Mutating a minibinder against dihydrofolate reductase

The target is dihydrofolate reductase from Bacillota.

Target sequence: MKAIVCVDQNWGIGKNNGLLFHIPSDLEYFKQITLGKTIVMGGNTLLSLPKSKPLPGRTNIVLSDIFTRNDCTVCPDITSLFRTLRNIPSQEIFIVGGAMFYKTMIDFCDYALITKVKKVCEDATVFFPNLDKMTNWELVEEGDLLEENGLYFQYTKYKNNDTKVFHIGDN

Starting minibinder sequence: MTKEEIDKKLELAEKGDGQALLQLVNKYAEKTGNKKAAYKLHQKAVDEGFYEEVREKLLEVLN

Predicted complex (target, then binder):
Amino acid sequence: MKAIVCVDQNWGIGKNNGLLFHIPSDLEYFKQITLGKTIVMGGNTLLSLPKSKPLPGRTNIVLSDIFTRNDCTVCPDITSLFRTLRNIPSQEIFIVGGAMFYKTMIDFCDYALITKVKKVCEDATVFFPNLDKMTNWELVEEGDLLEENGLYFQYTKYKNNDTKVFHIGDN
Amino acid sequence: MTKEEIDKKLELAEKGDGQALLQLVNKYAEKTGNKKAAYKLHQKAVDEGFYEEVREKLLEVLN
């Protein structure tokens, strides 16, 4: 499975008032990558979406022990999440946030699709793990420098050379 | 939170801003120590449209 995220120069992904950036092309990139696929998120990420509804055109799976839903799959714990995911082709699974969910799942991802914004947001309060400080993660693709709305950004891909396996049924 | 801040975020939530509603609900959960009650309040807003009842409960706890 893959993580997909937009980060500032310090791997910041959010602040108390929401997203760090508004980059329409990155939103379209996210849609193009995930459409017809499976997205997996924490409970707060689902509730932060427009109208607090699952994203259309994708299978939505949510990790939460707080609520249930009639409009998407909600897994109450990590073991039940992996039981659900084992039936889905790994290349069709995308981890889409939030910060704690990325930290929980990153070791199980083969790849990470990182949109790198060339700015430091001093007010960032939540972060993605810094893959450049992790020895098992390797930058394998680096796109051209792009510009939109006064922001410079670049699409990158990282490969995990030591992807962990979640063992279902341990005890 | 001020009454004006709560009313502004609820107006945004009524127009479909999930982030605005989530911020109110998370503050309610923090103040009460009860995440399940907070998400029941969220469901009242989103699923049932009872924004006036939600507003009253938010003002009681956050204002």

All structures and binding outcomes here are computed predictions, and none has been measured.

1. The mutant with phenylalanine in place of Leu22 and tyrosine in place of His42 is predicted to bind less avidly than the starting binder, our first working design. On binder helix 2, Phe22 lies against target Asn44, Leu47 and Ser48, just as leucine does. On helix 3, Tyr42 adds a hydrogen bond to target Arg69, but binder Gln19 loses its backbone hydrogen bond to target Ser48. The larger rings may shift the binder, so that new contacts come at the price of existing ones.

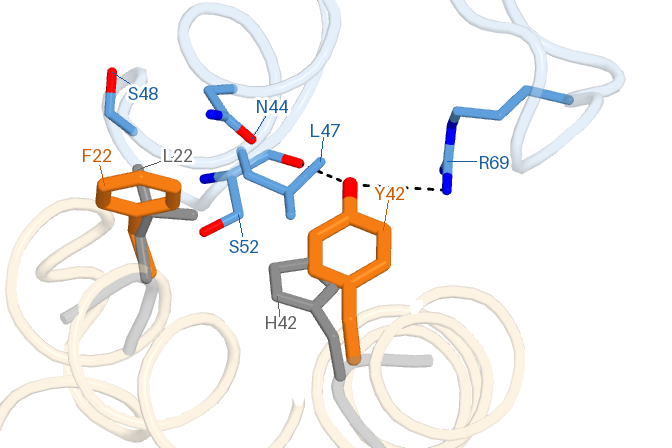
Phenylalanine in place of Leu22 and tyrosine in place of His42, with old side chains gray, new ones orange, and target residues, including Leu47, Ser52 and Arg69, blue. In every panel, a dashed line is a polar contact in that particular model; a bond that most other predictions lack is treated as absent in the text.

2. Should we put tyrosine in place of Leu22 and valine in place of Lys35, recognition of the target is expected to deteriorate. Tyr22 keeps leucine's neighbors, reaches target Asn17 and hydrogen-bonds to target Asn44. Val35, on helix 3, still touches target Ile66. These contacts do not explain the decline.

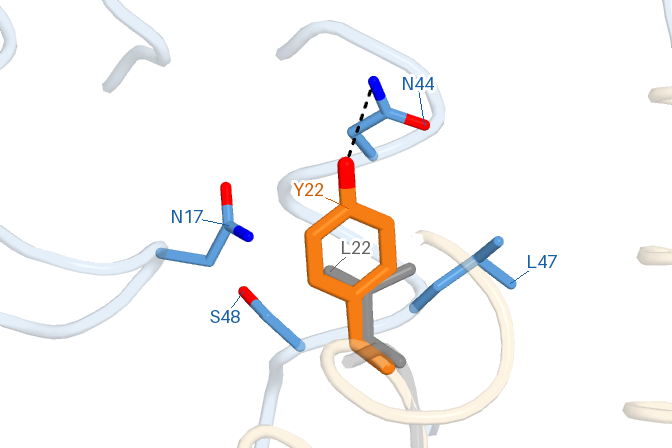
Tyrosine in place of Leu22, beside target Asn17, Asn44, Leu47 and Ser48.

3. With phenylalanine in place of Leu22 and alanine in place of Lys36, predicted binding is worse. Phe22 adds contact with target Asn17, while Ala36, on helix 3, gives up lysine's faint touch on target Asp65 and Ile66. An aromatic residue at position 22 is common to all the mutants so far, which suggests that a ring fits poorly there, although each also carries another mutation.

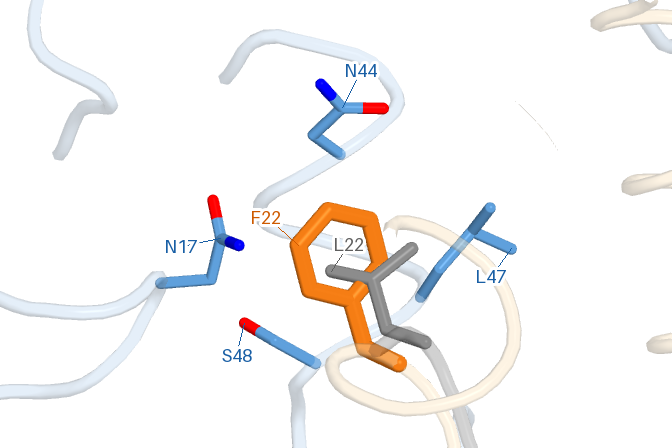
Phenylalanine in place of Leu22, beside target Asn17, Asn44, Leu47 and Ser48.

4. Valine in place of Gln19, together with arginine in place of Lys36, makes for a better predicted binder. Val19, on helix 2, keeps the contact with target Gly18 and the backbone bond to target Ser48, and now also nestles against that serine. Where lysine only grazes the target, Arg36 hydrogen-bonds to the backbone of Asp65 and Ile66; arginine's guanidinium group is a good donor to carbonyl oxygens. Binder Asn26 also gains a hydrogen bond to target Asn17. Either mutation could be responsible, and both enter the working design.

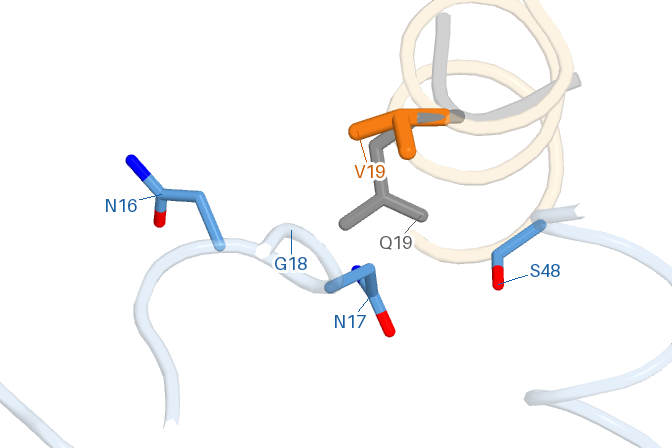
Valine in place of Gln19, near target Asn16, Asn17, Gly18 and Ser48.

5. With lysine in place of Phe50, the binder's modelled hold on the target tightens. Neither side chain makes lasting contact with the target from this loop position, so the interface offers no explanation. Perhaps a charged residue suits this part of the binder better than a hydrophobic ring. Lys50 is carried forward.

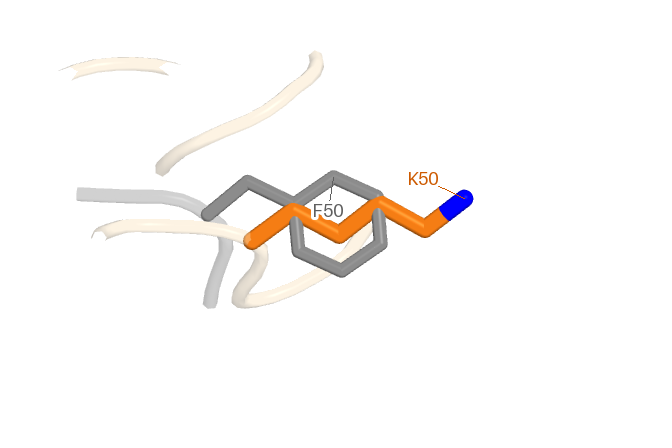
Lysine in place of Phe50, with no target residue near enough to draw.

6. For the mutant with asparagine in place of His42, we'd expect binding to be weaker than the working design's. Asn42 preserves the hydrogen bond to target Ser52 but lacks histidine's contact with target Leu47. In this setting, that lost packing may outweigh a new salt bridge between binder Asp47 and target Lys53. The working design keeps His42.

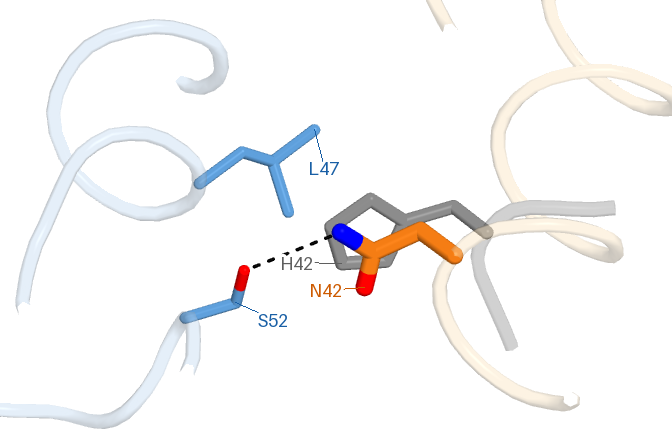
Asparagine in place of His42, beside target Leu47 and Ser52.

7. The mutant with phenylalanine in place of Lys35 and isoleucine in place of His42 is predicted to bind far less avidly than the working design. Beforehand, Lys35 rests on target Ile66, and His42 engages target Leu47 and Ser52. The mutant cannot be placed reliably on the target, so its contacts are unknown. Isoleucine's side chain cannot form a hydrogen bond, which may be part of the cost.

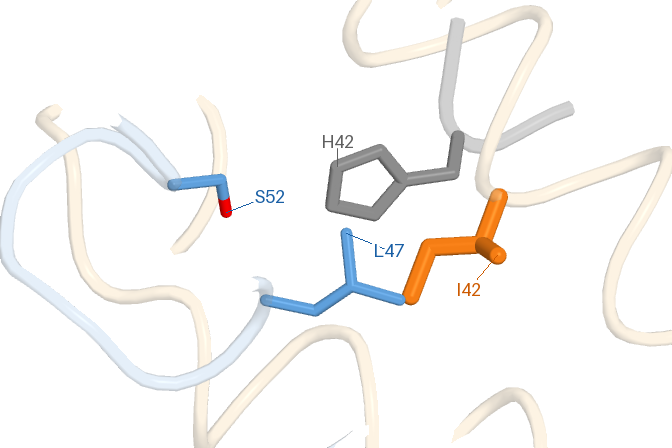
Isoleucine in place of His42, with target Leu47 and Ser52.

8. Should we put threonine in place of Val19 and leucine in place of His42, predicted recognition deteriorates. Thr19 has a backbone bond to target Ser48 but lacks valine's packing against target Gly18 and Ser48. Leu42 still touches target Leu47 and loses the hydrogen bond to target Ser52. Either loss could matter, and the salt bridge from binder Asp47 to target Lys53 again appears without rescuing the mutant.

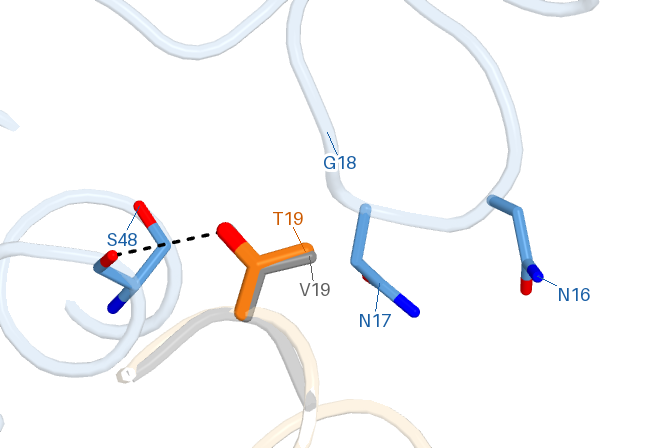
Threonine in place of Val19, near target Asn16, Asn17, Gly18 and Ser48.

9. With tyrosine in place of Leu22, lysine in place of Arg36 and methionine in place of Gln43, computed binding is far worse. Tyr22 again bonds to target Asn44, but binder Asn26 loses its bond to target Asn17. Lys36 forfeits arginine's bonds to the target backbone. On helix 3, Met43 merely brushes target Arg69, where glutamine has no lasting contact. The lost hydrogen bonds plausibly outweigh these gains.

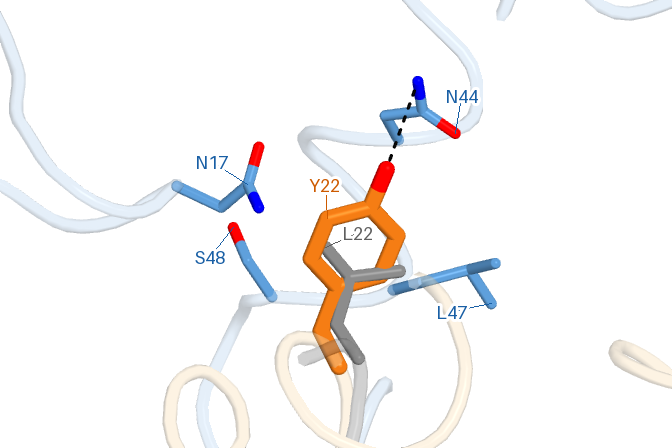
Tyrosine in place of Leu22, among target Asn17, Asn44, Leu47 and Ser48.

10. Combining arginine in place of Lys35, isoleucine in place of Arg36 and methionine in place of His42 makes for a much worse predicted binder. Arg35 maintains contact with target Ile66, but Ile36 lets go of the target backbone. Met42 lies against target Leu47 without bonding to target Ser52. A likely reading is that nonpolar side chains cannot do the polar work of positions 36 and 42, though their separate costs are unknown.

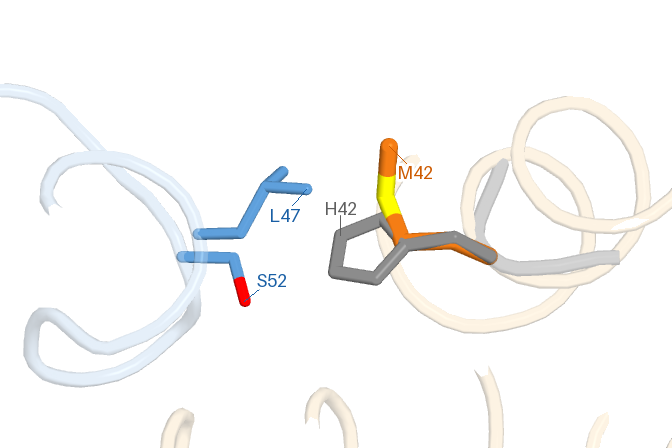
Methionine in place of His42, beside target Leu47 and Ser52.

11. With glutamine in place of Asn26, the binder's predicted hold loosens. Both amides hydrogen-bond from helix 2 to target Asn17, so the contacts do not account for the difference. Glutamine is longer and more flexible, and may pay more to hold the same bond.

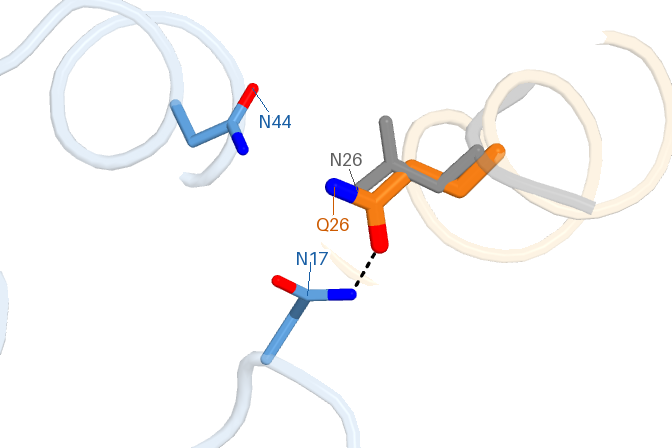
Glutamine in place of Asn26, near target Asn17 and Asn44.

12. For the mutant with tyrosine in place of Val19 and serine in place of Gln23, we'd expect weaker binding than the working design's. Tyr19 extends valine's contacts to target Asn17 and Leu19. Ser23, a turn along helix 2, loses glutamine's hydrogen bond to the backbone of target Asn16 and only skims target Asn17. Binder Leu22 and Asn26 also lose touch with that Asn17. Serine may be too short to reach this target loop, or tyrosine may hold it away.

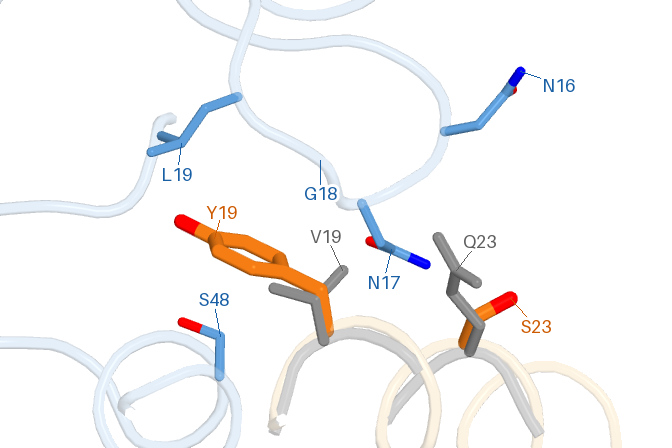
Tyrosine in place of Val19 and serine in place of Gln23, with target Asn16 through Leu19 and Ser48.

13. The mutant with alanine in place of Asn63 is predicted to bind about as well as the working design. This is the binder's C-terminal residue, and neither version stays in contact with the target, which fits the neutral result. Asn63 stays.

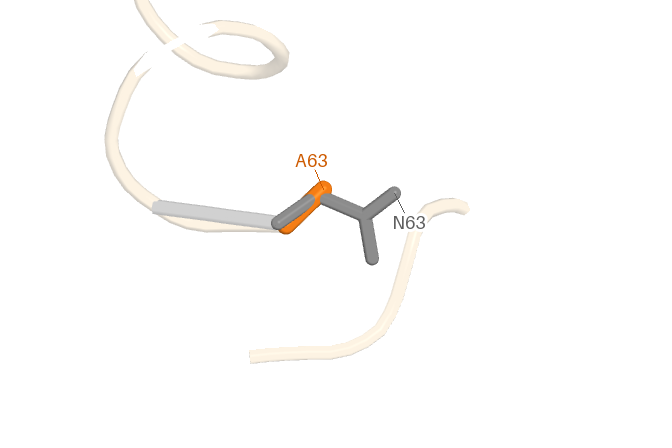
Alanine in place of Asn63, with no target residue close enough to show.

14. Should we put threonine in place of Tyr39, recognition is expected to deteriorate sharply. From helix 3, tyrosine covers a hydrophobic patch formed by target Leu47, Ile66 and Phe67. Threonine scarcely reaches Ile66 and Phe67 and misses Leu47, while binder Lys35 also loses contact with target Ile66. Because this mutation is made alone, it is good evidence that the large ring anchors the modelled interface.

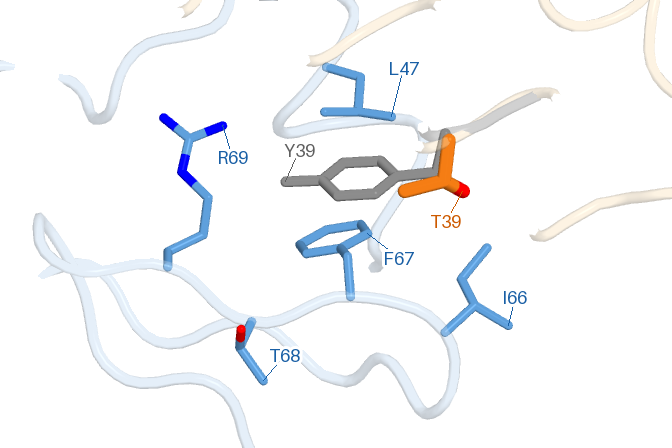
Threonine in place of Tyr39, facing target Leu47, Ile66 and Phe67.

15. With tryptophan in place of Gly16, asparagine in place of Val19 and leucine in place of Gln23, predicted binding is far worse. In the working design, the loop residue Gly16 bonds backbone to backbone with target Lys51, Val19 meets target Gly18 and Ser48, and Gln23 bonds to target Asn16. No dependable complex emerges for the mutant. Crowding by tryptophan and loss of glutamine's amide are possible causes, but we cannot assign the blame.

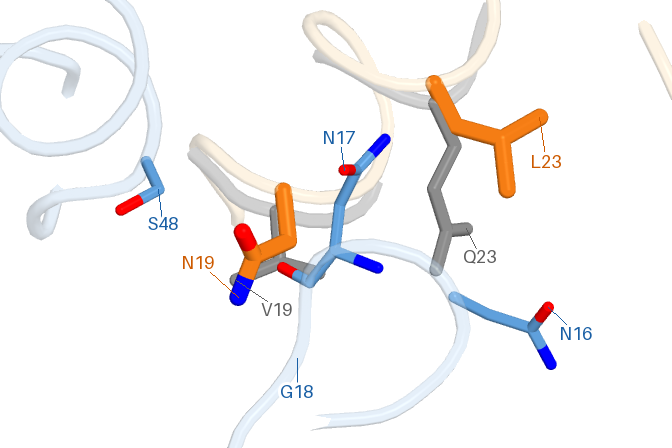
Asparagine in place of Val19 and leucine in place of Gln23, with target Asn16, Asn17, Gly18 and Ser48.

16. Alanine in place of the binder's Gly18 makes for a worse predicted binder. This helix 2 glycine lightly touches target Leu47, Ser48, Leu49, Lys51 and Ser52. Alanine presses against Ser48, while binder Val19 loses its packing there and binder Gly16 loses its backbone bond to target Lys51. Even a methyl group seems to act as a wedge where the chains approach so closely.

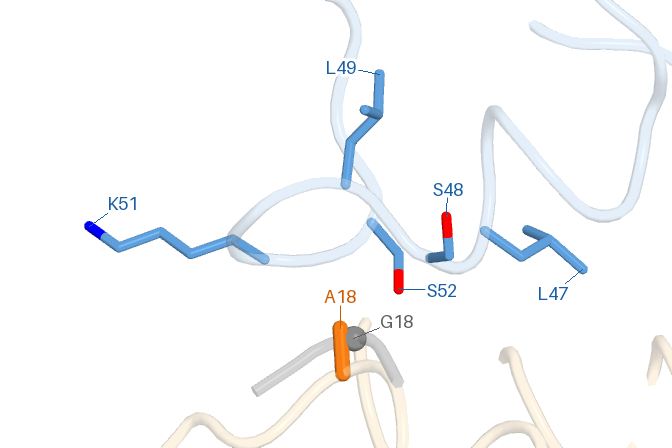
Alanine in place of binder Gly18, beside target Leu47, Ser48, Leu49, Lys51 and Ser52.

17. With lysine in place of Tyr39, the binder's modelled hold loosens greatly. The prediction settles on no trustworthy arrangement, so we cannot trace new contacts. Lysine has length, but it is charged and lacks the broad face that tyrosine offers to target Leu47, Ile66 and Phe67. Like the threonine result, this points to a need for extensive nonpolar contact.

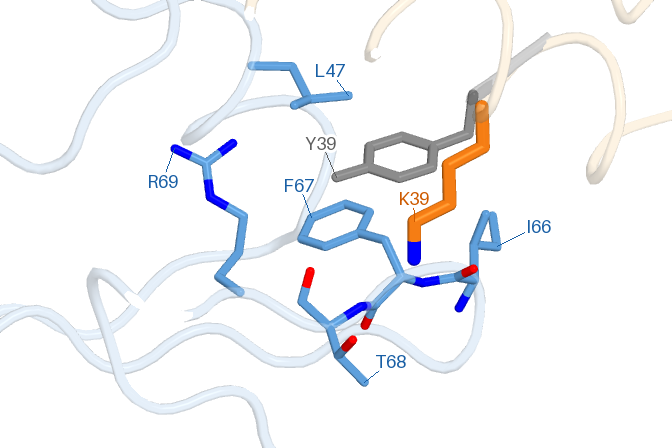
Lysine in place of Tyr39, laid onto the earlier design's pose near target Leu47, Ile66 and Phe67.

18. For the mutant with asparagine in place of Leu22, asparagine in place of His42 and glutamate in place of Asp47, we'd expect stronger binding than the working design's. Asn22 still touches target Leu47 and now hydrogen-bonds to the side chain and backbone of target Asn44, which also gains a bond from binder Asn26. Asn42 keeps the bond to target Ser52. Glu47, on helix 3, forms a salt bridge with target Lys53, which the shorter aspartate lacks in the working design. Since Asn42 alone is unfavorable, the gain probably comes from Asn22, Glu47 or the combination. All three are carried forward.

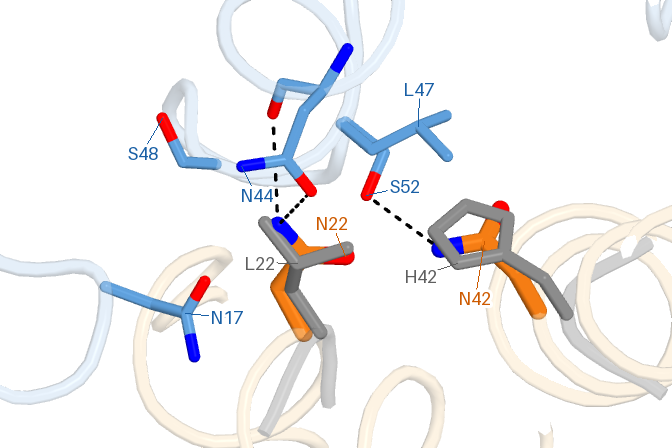
Asparagine in place of both Leu22 and His42, with target Asn44, Leu47 and Ser52.

19. The mutant with tyrosine in place of binder Gly18, lysine in place of Asn22 and lysine in place of Tyr39 is predicted to bind far less avidly than the working design. Its position on the target is too uncertain to read contacts from. It adds bulk where even alanine is unfavorable, removes the amide that bonds to target Asn44, and takes away the ring lying on target Leu47 and Phe67. Lys39 alone causes a large decline and could be enough to explain this one.

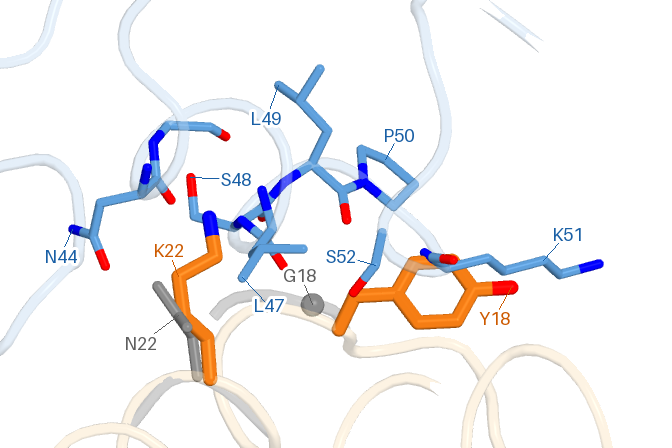
Lysine in place of Asn22 and tyrosine in place of binder Gly18, laid onto the earlier design's pose near target Asn44, Leu47, Ser48 and Lys51.

The best design overall is mutant 18, which is predicted to bind far better than the start and has a confidently modelled interface. It carries Val19, Asn22, Arg36, Asn42, Glu47 and Lys50.

Final sequence: MTKEEIDKKLELAEKGDGVALNQLVNKYAEKTGNKRAAYKLNQKAVEEGKYEEVREKLLEVLN

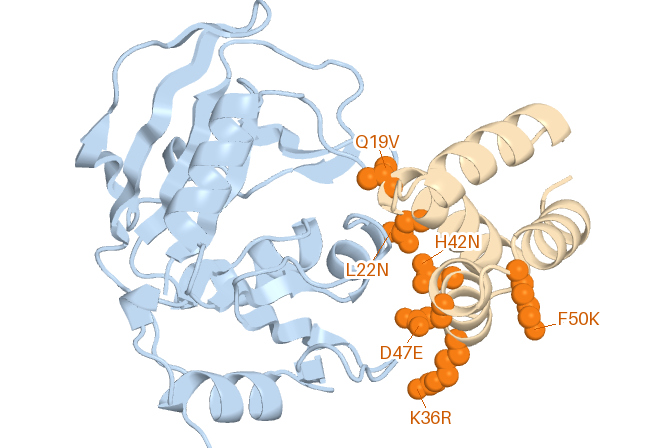
The whole final complex, with the target pale blue, the binder pale orange and the side chains that differ from the start as orange spheres.

Against this target, the predictions favor a hydrophobic anchor surrounded by well-placed polar groups. The clearest requirements on the binder are a large ring at position 39, where tyrosine covers target Leu47 and Phe67, and glycine at 18, which appears to let the backbones of binder Gly16 and Val19 approach target Lys51 and Ser48.

Along helix 2, they favor a compact valine at 19 and amides at 22, 23 and 26 (asparagine, glutamine and asparagine), which bond to target Asn44, Asn16 and Asn17. Along helix 3, they favor Lys35 against target Ile66, Arg36 reaching the backbone of target Asp65, a hydrogen-bonding side chain at 42 for target Ser52, and Glu47 opposite target Lys53. Several of these preferences rest on combined mutations and are less certain. Away from the contacts, lysine is preferred to phenylalanine at 50.

The predictions argue against added bulk at binder position 18, a small or charged residue at 39 and a longer amide at 26. More tentatively, they also disfavor aromatic rings at 22 and nonpolar side chains at 36 or 42.